# A nanobody at the helix and strands of a spore germination protein

The target was a spore germination protein from Paenibacillus terrae, possibly a single domain of it: MSTSIEVNEASLRKEFDHCSDIVFRSFRLRDQTLLLLVYFDGMTRLQSVEDNILTPLLFSGLPQGIDRIQSLGEMFGREWLPLTDVKKDKSLKDLVHHILQGSLGILVEGEASALSVQ

The starting binder was a nanobody of 123 residues: QVQLVETGGGLVQAGGSLRLSCVASGGTISDYAVGWFRQAPGKERDFVAGISTSGRATYYQDSVKGRFTISRDNAKNTVYLQMNSLKPEDTAVYYCKAIDLRGSRNGFAEEVWGRGTLVTVSS

Predicted starting complex, target first:
Amino acid sequence: MSTSIEVNEASLRKEFDHCSDIVFRSFRLRDQTLLLLVYFDGMTRLQSVEDNILTPLLFSGLPQGIDRIQSLGEMFGREWLPLTDVKKDKSLKDLVHHILQGSLGILVEGEASALSVQ
Amino acid sequence: QVQLVETGGGLVQAGGSLRLSCVASGGTISDYAVGWFRQAPGKERDFVAGISTSGRATYYQDSVKGRFTISRDNAKNTVYLQMNSLKPEDTAVYYCKAIDLRGSRNGFAEEVWGRGTLVTVSS
């Protein structure tokens, strides 16, 4: 998949173009890094993700490191180990598959992988 | 649409306490995650404390843990920062920031900053 959120978003919008309940929400982190969340509206776990992962991420920023997707996945896994399935998606096909299964998709500008959080 | 105003800053001796308020108008603060930030002279704006939309999750910079408490009162449309055991290094302009985590679909999350309130801690 591309390192550009804009390119990946365009592809994802095509994949979900007949889905009225798909949500694309963008955030700009403190260091100006662009983040895109993709998920189906009405996910029962989204409040917990907002409270425990997005809130600290949006205020404190991304983990440091070369592979920010891997570092972010490890942070989510530690926060949610007993209840969370966190996967690194190297292709849009895998990401689309996980979103269709109810996962939250997370893309970071500059990264060629995404995360799926269930 | 939401606007934020910080109050409660001032001059206080080291070891003292202050309570900052972030009062929202033009919208409902309960839809927002809220954080306090501070900017000391010559420094960048740094994170201090954050609170989730539900109020159940709170986060603190290590240097303020145990001394500062963030809380929210959604009925008063207000988020607080209780600052105890203040130190001269806590001197800064304090800002609140609100982020609409439930903002419009297919767009950027809305972010709003307050104007800031000065806290000066004398030794």
């Amino acid at each position: 998949m591309s390192t550009s959120i804009e390119v990946n978003e365009a592809s994802l919008r095509k994949e979900f173009d007949h889905c009225s309940d798909i949500v694309f929400r963008s955030f700009r982190l403190r260091d100006q890094t662009l983040l895109l969340l993709v998920y189906f509206d009405g996910m029962t776990r989204l409040q917990s993700v907002e409270d425990n992962i997005l809130t600290p991420l949006l205020f404190s920023g991304l983990p440091q490191g070369i592979d920010r997707i891997q570092s972010l996945g490890e942070m989510f896994g530690r926060e949610w180990l007993p209840l969370t399935d966190v996967k690194k998606d190297k292709s849009l096909k895998d990401l689309v598959h996980h979103i269709l299964q109810g996962s939250l998709g997370i893309l970071v500008e500059g990264e060629a992988s995404a995360l799926s959080v269930q | 649409q939401v606007q934020l105003v910080e109050t409660g800053g001032g001059l206080v001796q080291a070891g003292g306490s202050l309570r900052l308020s972030c009062v929202a108008s033009g919208g409902t603060i309960s839809d927002y995650a809220v954080g306090w930030f501070r900017q000391a002279p010559g420094k960048e704006r740094d994170f201090v404390a954050g609170i989730s939309t539900s109020g159940r999750a709170t986060y603190y910079q290590d240097s303020v843990k145990g001394r500062f408490t963030i809380s929210r009162d959604n009925a008063k449309n207000t988020v607080y920062l209780q600052m105890n055991s203040l130190k001269p290094e806590d001197t800064a302009v304090y800002y609140c920031k609100a982020i609409d985590l439930r903002g419009s679909r297919n767009g950027f999350a809305e972010e709003v900053w307050g104007r800031g309130t000065l806290v000066t801690v004398s030794s």

Residues are numbered sequentially along each chain, not by an antibody scheme. All structures and binding outcomes here were predicted from models, not measured.

## The site

The binder began astride a helical stretch and a β-strand of the target. Its CDR2 loop met target Gln47, Asp51 and Thr55, while hydrophobic side chains from CDR1, CDR3 and the framework gathered around target Phe59. The end of CDR3 paired, backbone to backbone, with the target strand at Phe24 and Ser26. Each mutant was made from, and compared with, the best design so far, called the baseline.

## CDR2 and CDR3 against the helix

The first edit was Gly50→Pro in CDR2, where glycine only grazed target Phe59. This mutant was predicted to bind more tightly than the starting design and became the baseline. Proline packed against target Thr55 and Phe59, although a few contacts elsewhere lapsed. Its compact ring probably supplied nonpolar surface that glycine lacked, and may also have stiffened the backbone.

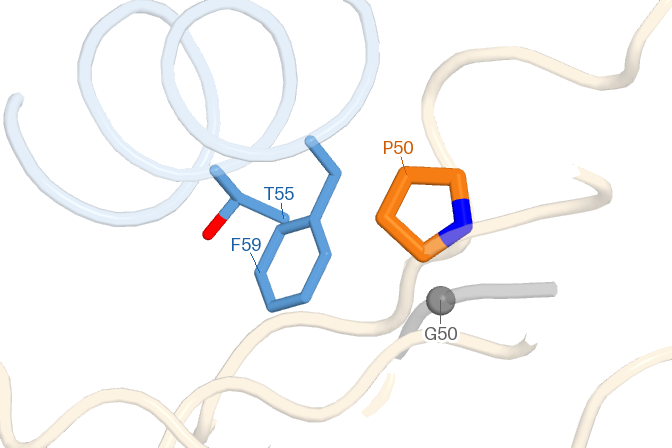
Gly50→Pro beside target Thr55 and Phe59, with the old side chain gray, the new one orange and target residues blue. Dashes in these pictures mark polar contacts in a single prediction; a bond that most other predictions lack is treated as absent in the text.

The next mutant combined Ala57→Gly in CDR2 with Leu101→Val in CDR3. Alanine had no stable contact, while leucine lay against target Glu50 and Leu54 and hydrogen-bonded through its backbone to target Arg25. Together the edits raised predicted affinity, and both were carried forward. Valine kept leucine's contacts and added target Phe27, glycine brushed target Asp51 and Thr55, and binder Ser52 and Thr53 engaged target Glu50. The loops may have settled more snugly, but neither edit could be credited alone.

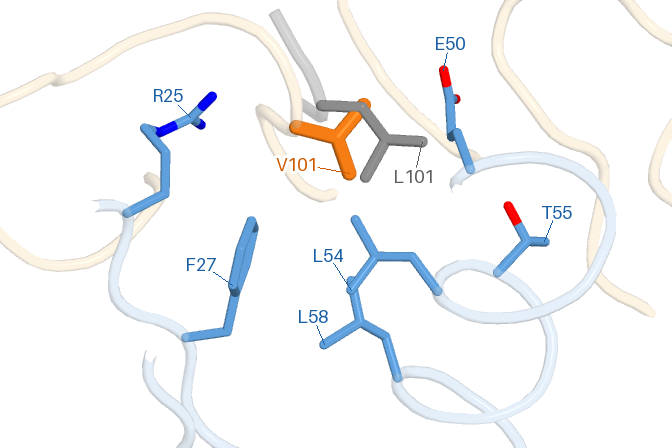
Leu101→Val among target Arg25, Phe27, Glu50 and Leu54.

## Beside target Arg25 and Asp51

Arg105→His replaced a CDR3 arginine that skimmed target Arg13, Phe24, Arg25 and Asp41. Computed binding stayed about level, and the baseline was kept. Histidine remained loosely near target Phe24 and Arg25, suggesting that the long, charged side chain had contributed little.

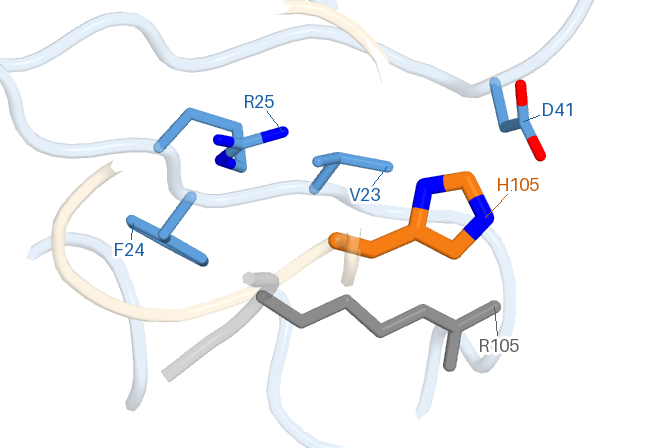
Arg105→His near target Val23, Phe24, Arg25 and Asp41.

Ser104→Pro altered the neighboring residue, which made only glancing contact with target Arg25. In the model, the edit left the binder about as good as before, and it was not adopted. Proline's backbone accepted a hydrogen bond from that arginine, and binder Arg102 formed a salt bridge with target Glu50. Such polar contacts may have done little more than replace bonds to water.

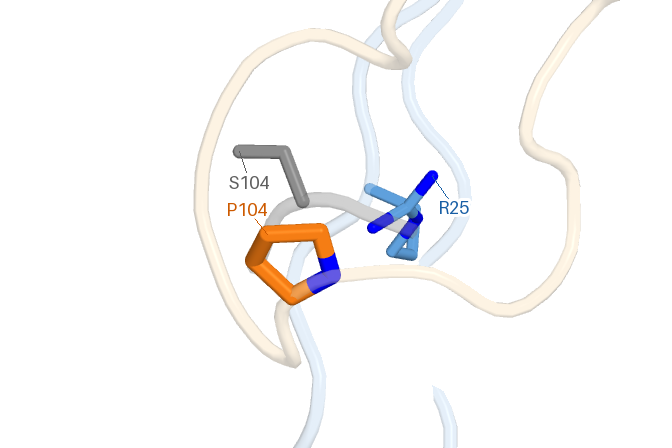
Ser104→Pro next to target Arg25.

Arg56→Leu changed a CDR2 residue that formed a salt bridge with target Asp51. The mutant was predicted to bind about as tightly as the baseline, which stood. Leucine scarcely reached the aspartate. The lost ion pair was apparently worth little, or was offset by contacts gained in CDR3.

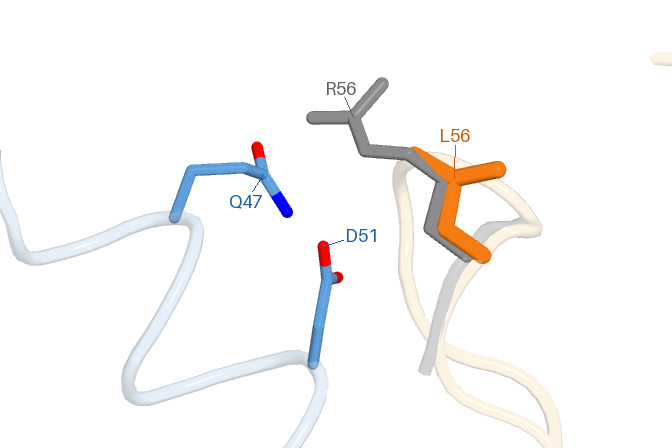
Arg56→Leu near target Gln47 and Asp51.

## The helix face from Asp51 to Phe59

Gly35→Glu put a charge in CDR1 where glycine lay just within reach of target Phe59. The edit lowered predicted affinity sharply and was discarded. Glutamate made only marginal contact with target Leu58 and Phe59, while binder Ala33 and Phe37 both lost their packing on that phenylalanine. A carboxylate is costly to strip of water, and this one probably disrupted the hydrophobic cluster as well.

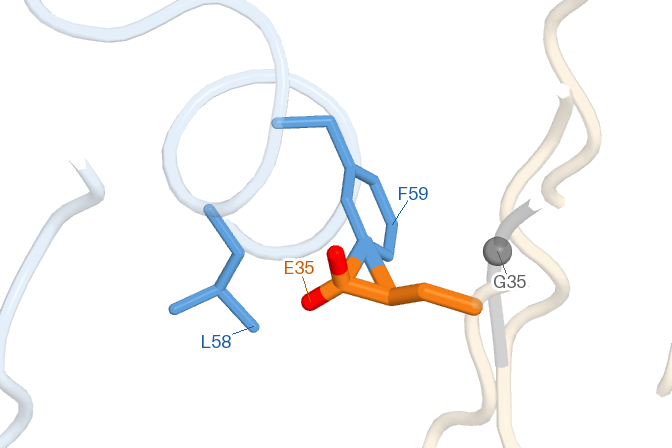
Gly35→Glu beside target Leu58 and Phe59.

Ser52→Val replaced a CDR2 serine that nestled against target Glu50, Asp51 and Thr55 and hydrogen-bonded to the aspartate. Computed binding dropped steeply, so serine stayed. Valine still touched target Asp51 and Thr55 but had no hydroxyl to offer, and neighboring binder Thr53 lost its hydrogen bonds to target Gln47 and Glu50. The serine seemed to secure a small polar network.

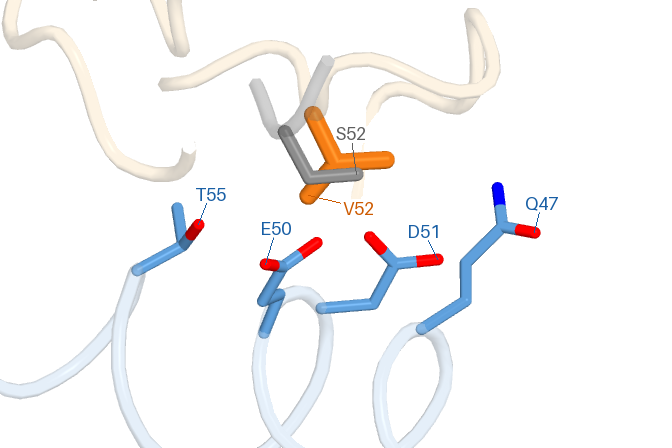
Ser52→Val among target Gln47, Glu50, Asp51 and Thr55.

Ser52→Asp exchanged the same hydrogen-bonding serine for a carboxylate. In the model, this left the binder far worse at binding, and the edit was rejected. Aspartate sat close to the like charge of target Asp51. Binder Thr53 traded its usual hydrogen bonds for one to that residue, and binder Pro50 came away from target Thr55. Polarity alone was evidently insufficient: both replacements lacked serine's small hydrogen-bond donor, and this one probably added repulsion.

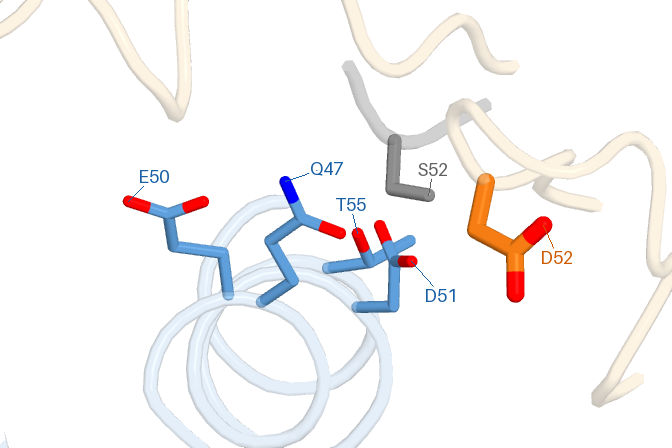
Ser52→Asp among target Gln47, Glu50, Asp51 and Thr55.

Pro50→Met lengthened the side chain resting on target Thr55 and Phe59. This mutant was predicted to bind less tightly than the baseline, and proline was retained. Methionine kept both contacts and reached target Pro56, but the salt bridge from binder Asp46 to target Arg30 broke, and binder Phe47 left target Ser60. The extra bulk may have nudged the framework out of place.

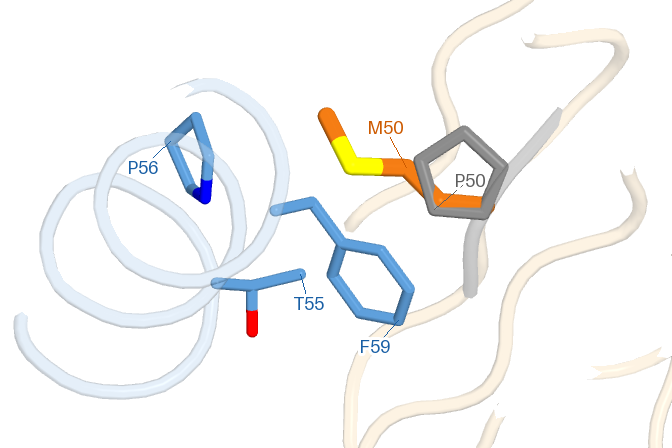
Pro50→Met near target Thr55, Pro56 and Phe59, with the old binder overlaid on the new pose.

Pro50→Phe set an aromatic ring in the same spot against target Thr55 and Phe59. It lowered predicted affinity and was set aside. Phenylalanine also reached target Pro56, at the cost of the same framework contacts and the packing of binder Phe37 on target Arg30. Taken with glycine and methionine, this suggested room for a compact side chain and little more.

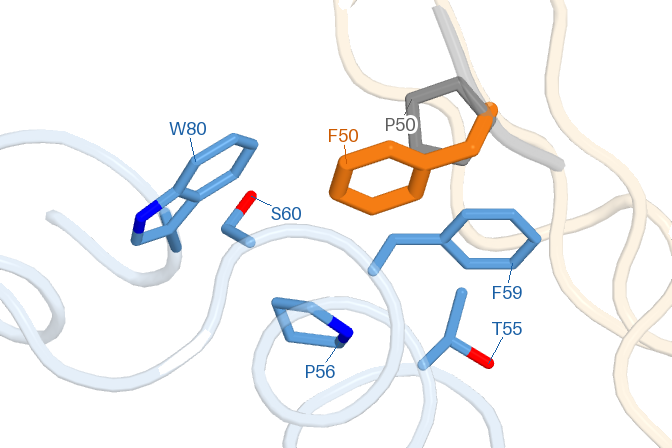
Pro50→Phe near target Thr55, Pro56, Phe59, Ser60 and Trp80, with the old binder overlaid on the new pose.

## CDR3 between strand and helix

Glu111→Gln neutralized a residue in faint contact with target Arg28. Modelled binding held roughly steady, and the baseline did not change. Glutamine hydrogen-bonded to the backbone of that arginine, but neither this bond nor the original charge seemed to matter much.

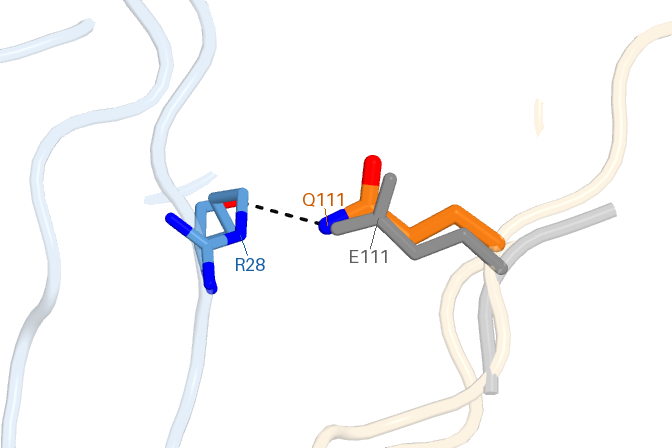
Glu111→Gln beside target Arg28.

Val101→Asp replaced the valine lodged against target Phe27, Glu50 and Leu54. In the model, the binder appeared worse at binding, so valine remained. Aspartate preserved the backbone hydrogen bond to target Arg25 but lost the packing and brought a negative charge close to target Glu50. Binder Ser52 and Thr53 also lost contacts with that glutamate. Leucine and valine had both packed here, so lost hydrophobic contact and repulsion were the likely causes.

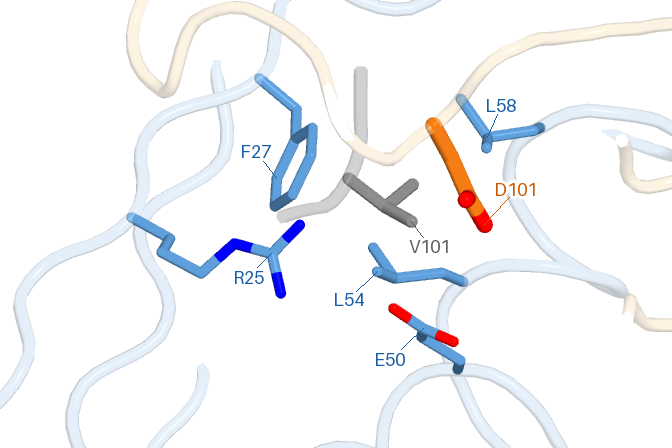
Val101→Asp among target Arg25, Phe27, Glu50, Leu54 and Leu58.

Gly103→Tyr added a large side chain where glycine just brushed target Arg25. The mutant was predicted to bind less tightly than the baseline and was dropped. Tyrosine found no lasting contact, and binder Phe108 lost its packing on target Phe27. The loop may have given up glycine's flexibility for nothing in return.

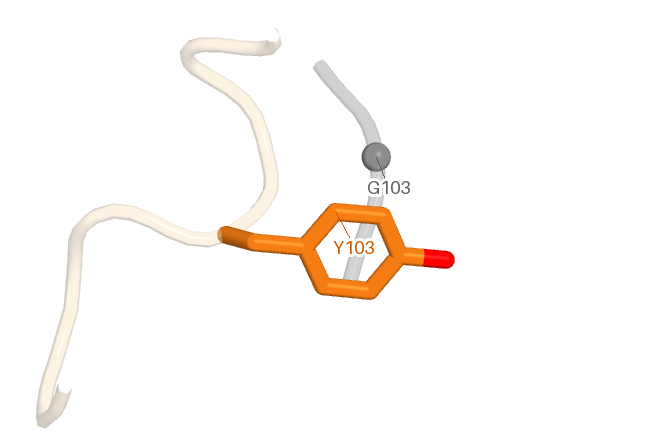
Gly103→Tyr, with the old binder overlaid on the new pose and no target residue near enough to draw.

Arg102→His replaced an arginine that hydrogen-bonded to target Gln47. The edit left predicted affinity essentially unchanged and was not kept. Histidine bonded to target Glu50 instead, plausibly an even trade. The salt bridge from binder Arg102 to that glutamate had appeared in both neutral and weaker mutants, making it a poor guide to outcome.

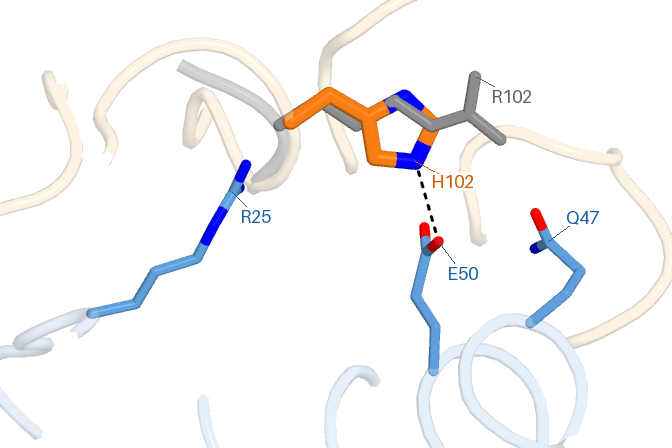
Arg102→His near target Arg25, Gln47 and Glu50.

Asp100→Ser changed a residue with no persistent target contact. Computed binding remained about the same, and aspartate stayed. Serine hydrogen-bonded to target Arg25 through its backbone, and binder Asn106 bonded to the backbone of target Phe24. Why these additions brought no gain was unclear.

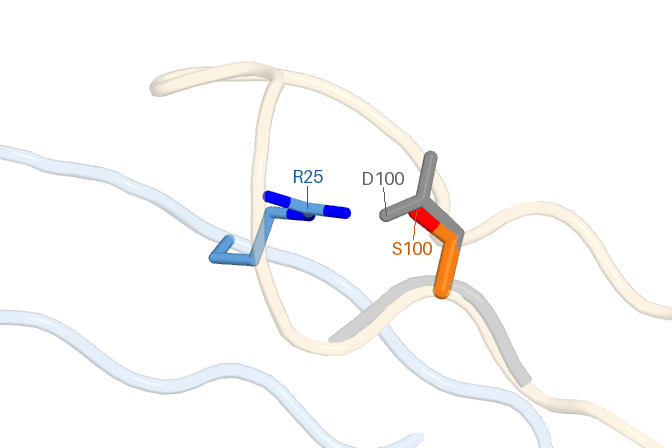
Asp100→Ser beside target Arg25.

Gly103→Trp returned to the glycine at the fringe of target Arg25. In the model, this left the binder far better at binding, and the mutant became the baseline. Tryptophan settled among target Leu37, Tyr39, Leu46, Val49, Glu50 and Leu54. Its backbone hydrogen-bonded to target Tyr39, and its indole to the backbone of target Leu46. The loop also regrouped around target Arg25, which gained a salt bridge to binder Asp100 and bonds to the backbones of binder Arg102 and Arg105.

Filling this largely hydrophobic pocket probably drove the gain. Tyrosine had not occupied it, so aromatic character alone was not enough. The broader indole, with its ring NH placed to meet a backbone carbonyl, may have been the necessary fit.

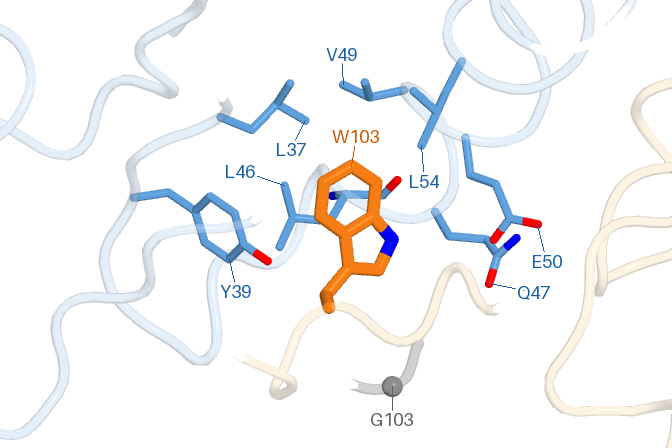
Gly103→Trp among target Leu37, Tyr39, Leu46, Val49, Glu50 and Leu54, with the old binder overlaid on the new pose.

## CDR1 and CDR2 along the helix

Val34→Ile enlarged a CDR1 residue that hardly touched target Phe59. The mutant was predicted to bind about as tightly as the baseline, which was retained. Isoleucine's contact was just as slight, so its extra carbon presumably added nothing to the interface.

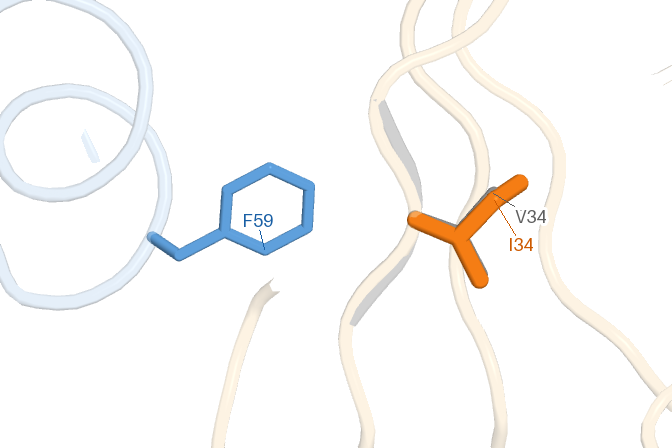
Val34→Ile near target Phe59.

Arg56→Asn revisited the arginine paired with target Asp51. The edit kept predicted affinity about the same and was not carried forward. Asparagine, like leucine, only grazed the aspartate. With polar and nonpolar replacements both tolerated, the salt bridge appeared dispensable.

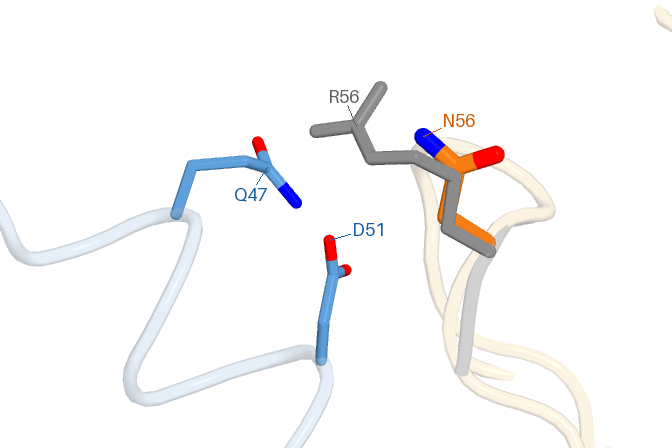
Arg56→Asn near target Gln47 and Asp51.

## The whole interface

The best design carried Gly50→Pro, Ala57→Gly, Leu101→Val and Gly103→Trp. It had a confidently modelled interface and was predicted to bind far better than the starting nanobody.

Its sequence was: QVQLVETGGGLVQAGGSLRLSCVASGGTISDYAVGWFRQAPGKERDFVAPISTSGRGTYYQDSVKGRFTISRDNAKNTVYLQMNSLKPEDTAVYYCKAIDVRWSRNGFAEEVWGRGTLVTVSS

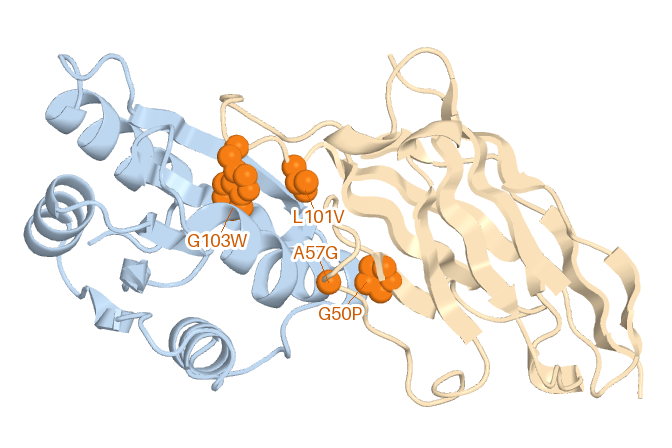
The final complex, with the target pale blue, the binder pale orange and side chains that differ from the start as orange spheres.

The predictions favored tryptophan at binder position 103, filling the pocket between target strand and helix, with a hydrophobic residue such as valine at 101 against target Leu54. They favored compact proline at binder position 50, beside the cluster of binder Ala33, Phe37, Phe47 and Ile99 around target Phe59. Binder position 52 was best served by serine, donating a hydrogen bond to target Asp51. The backbone of binder Gly107 and Ala109 paired with the target strand in the best design, though neither residue was varied.

Binder positions 34, 56, 100, 102, 104, 105 and 111 tolerated the replacements tried, although most were tested before tryptophan entered the loop. The predictions argued against acidic side chains at binder positions 35, 52 and 101, where they faced hydrophobic surface or the target's own carboxylates. They also disfavored valine at 52, bulky residues at 50, and tyrosine as a stand-in for tryptophan at 103.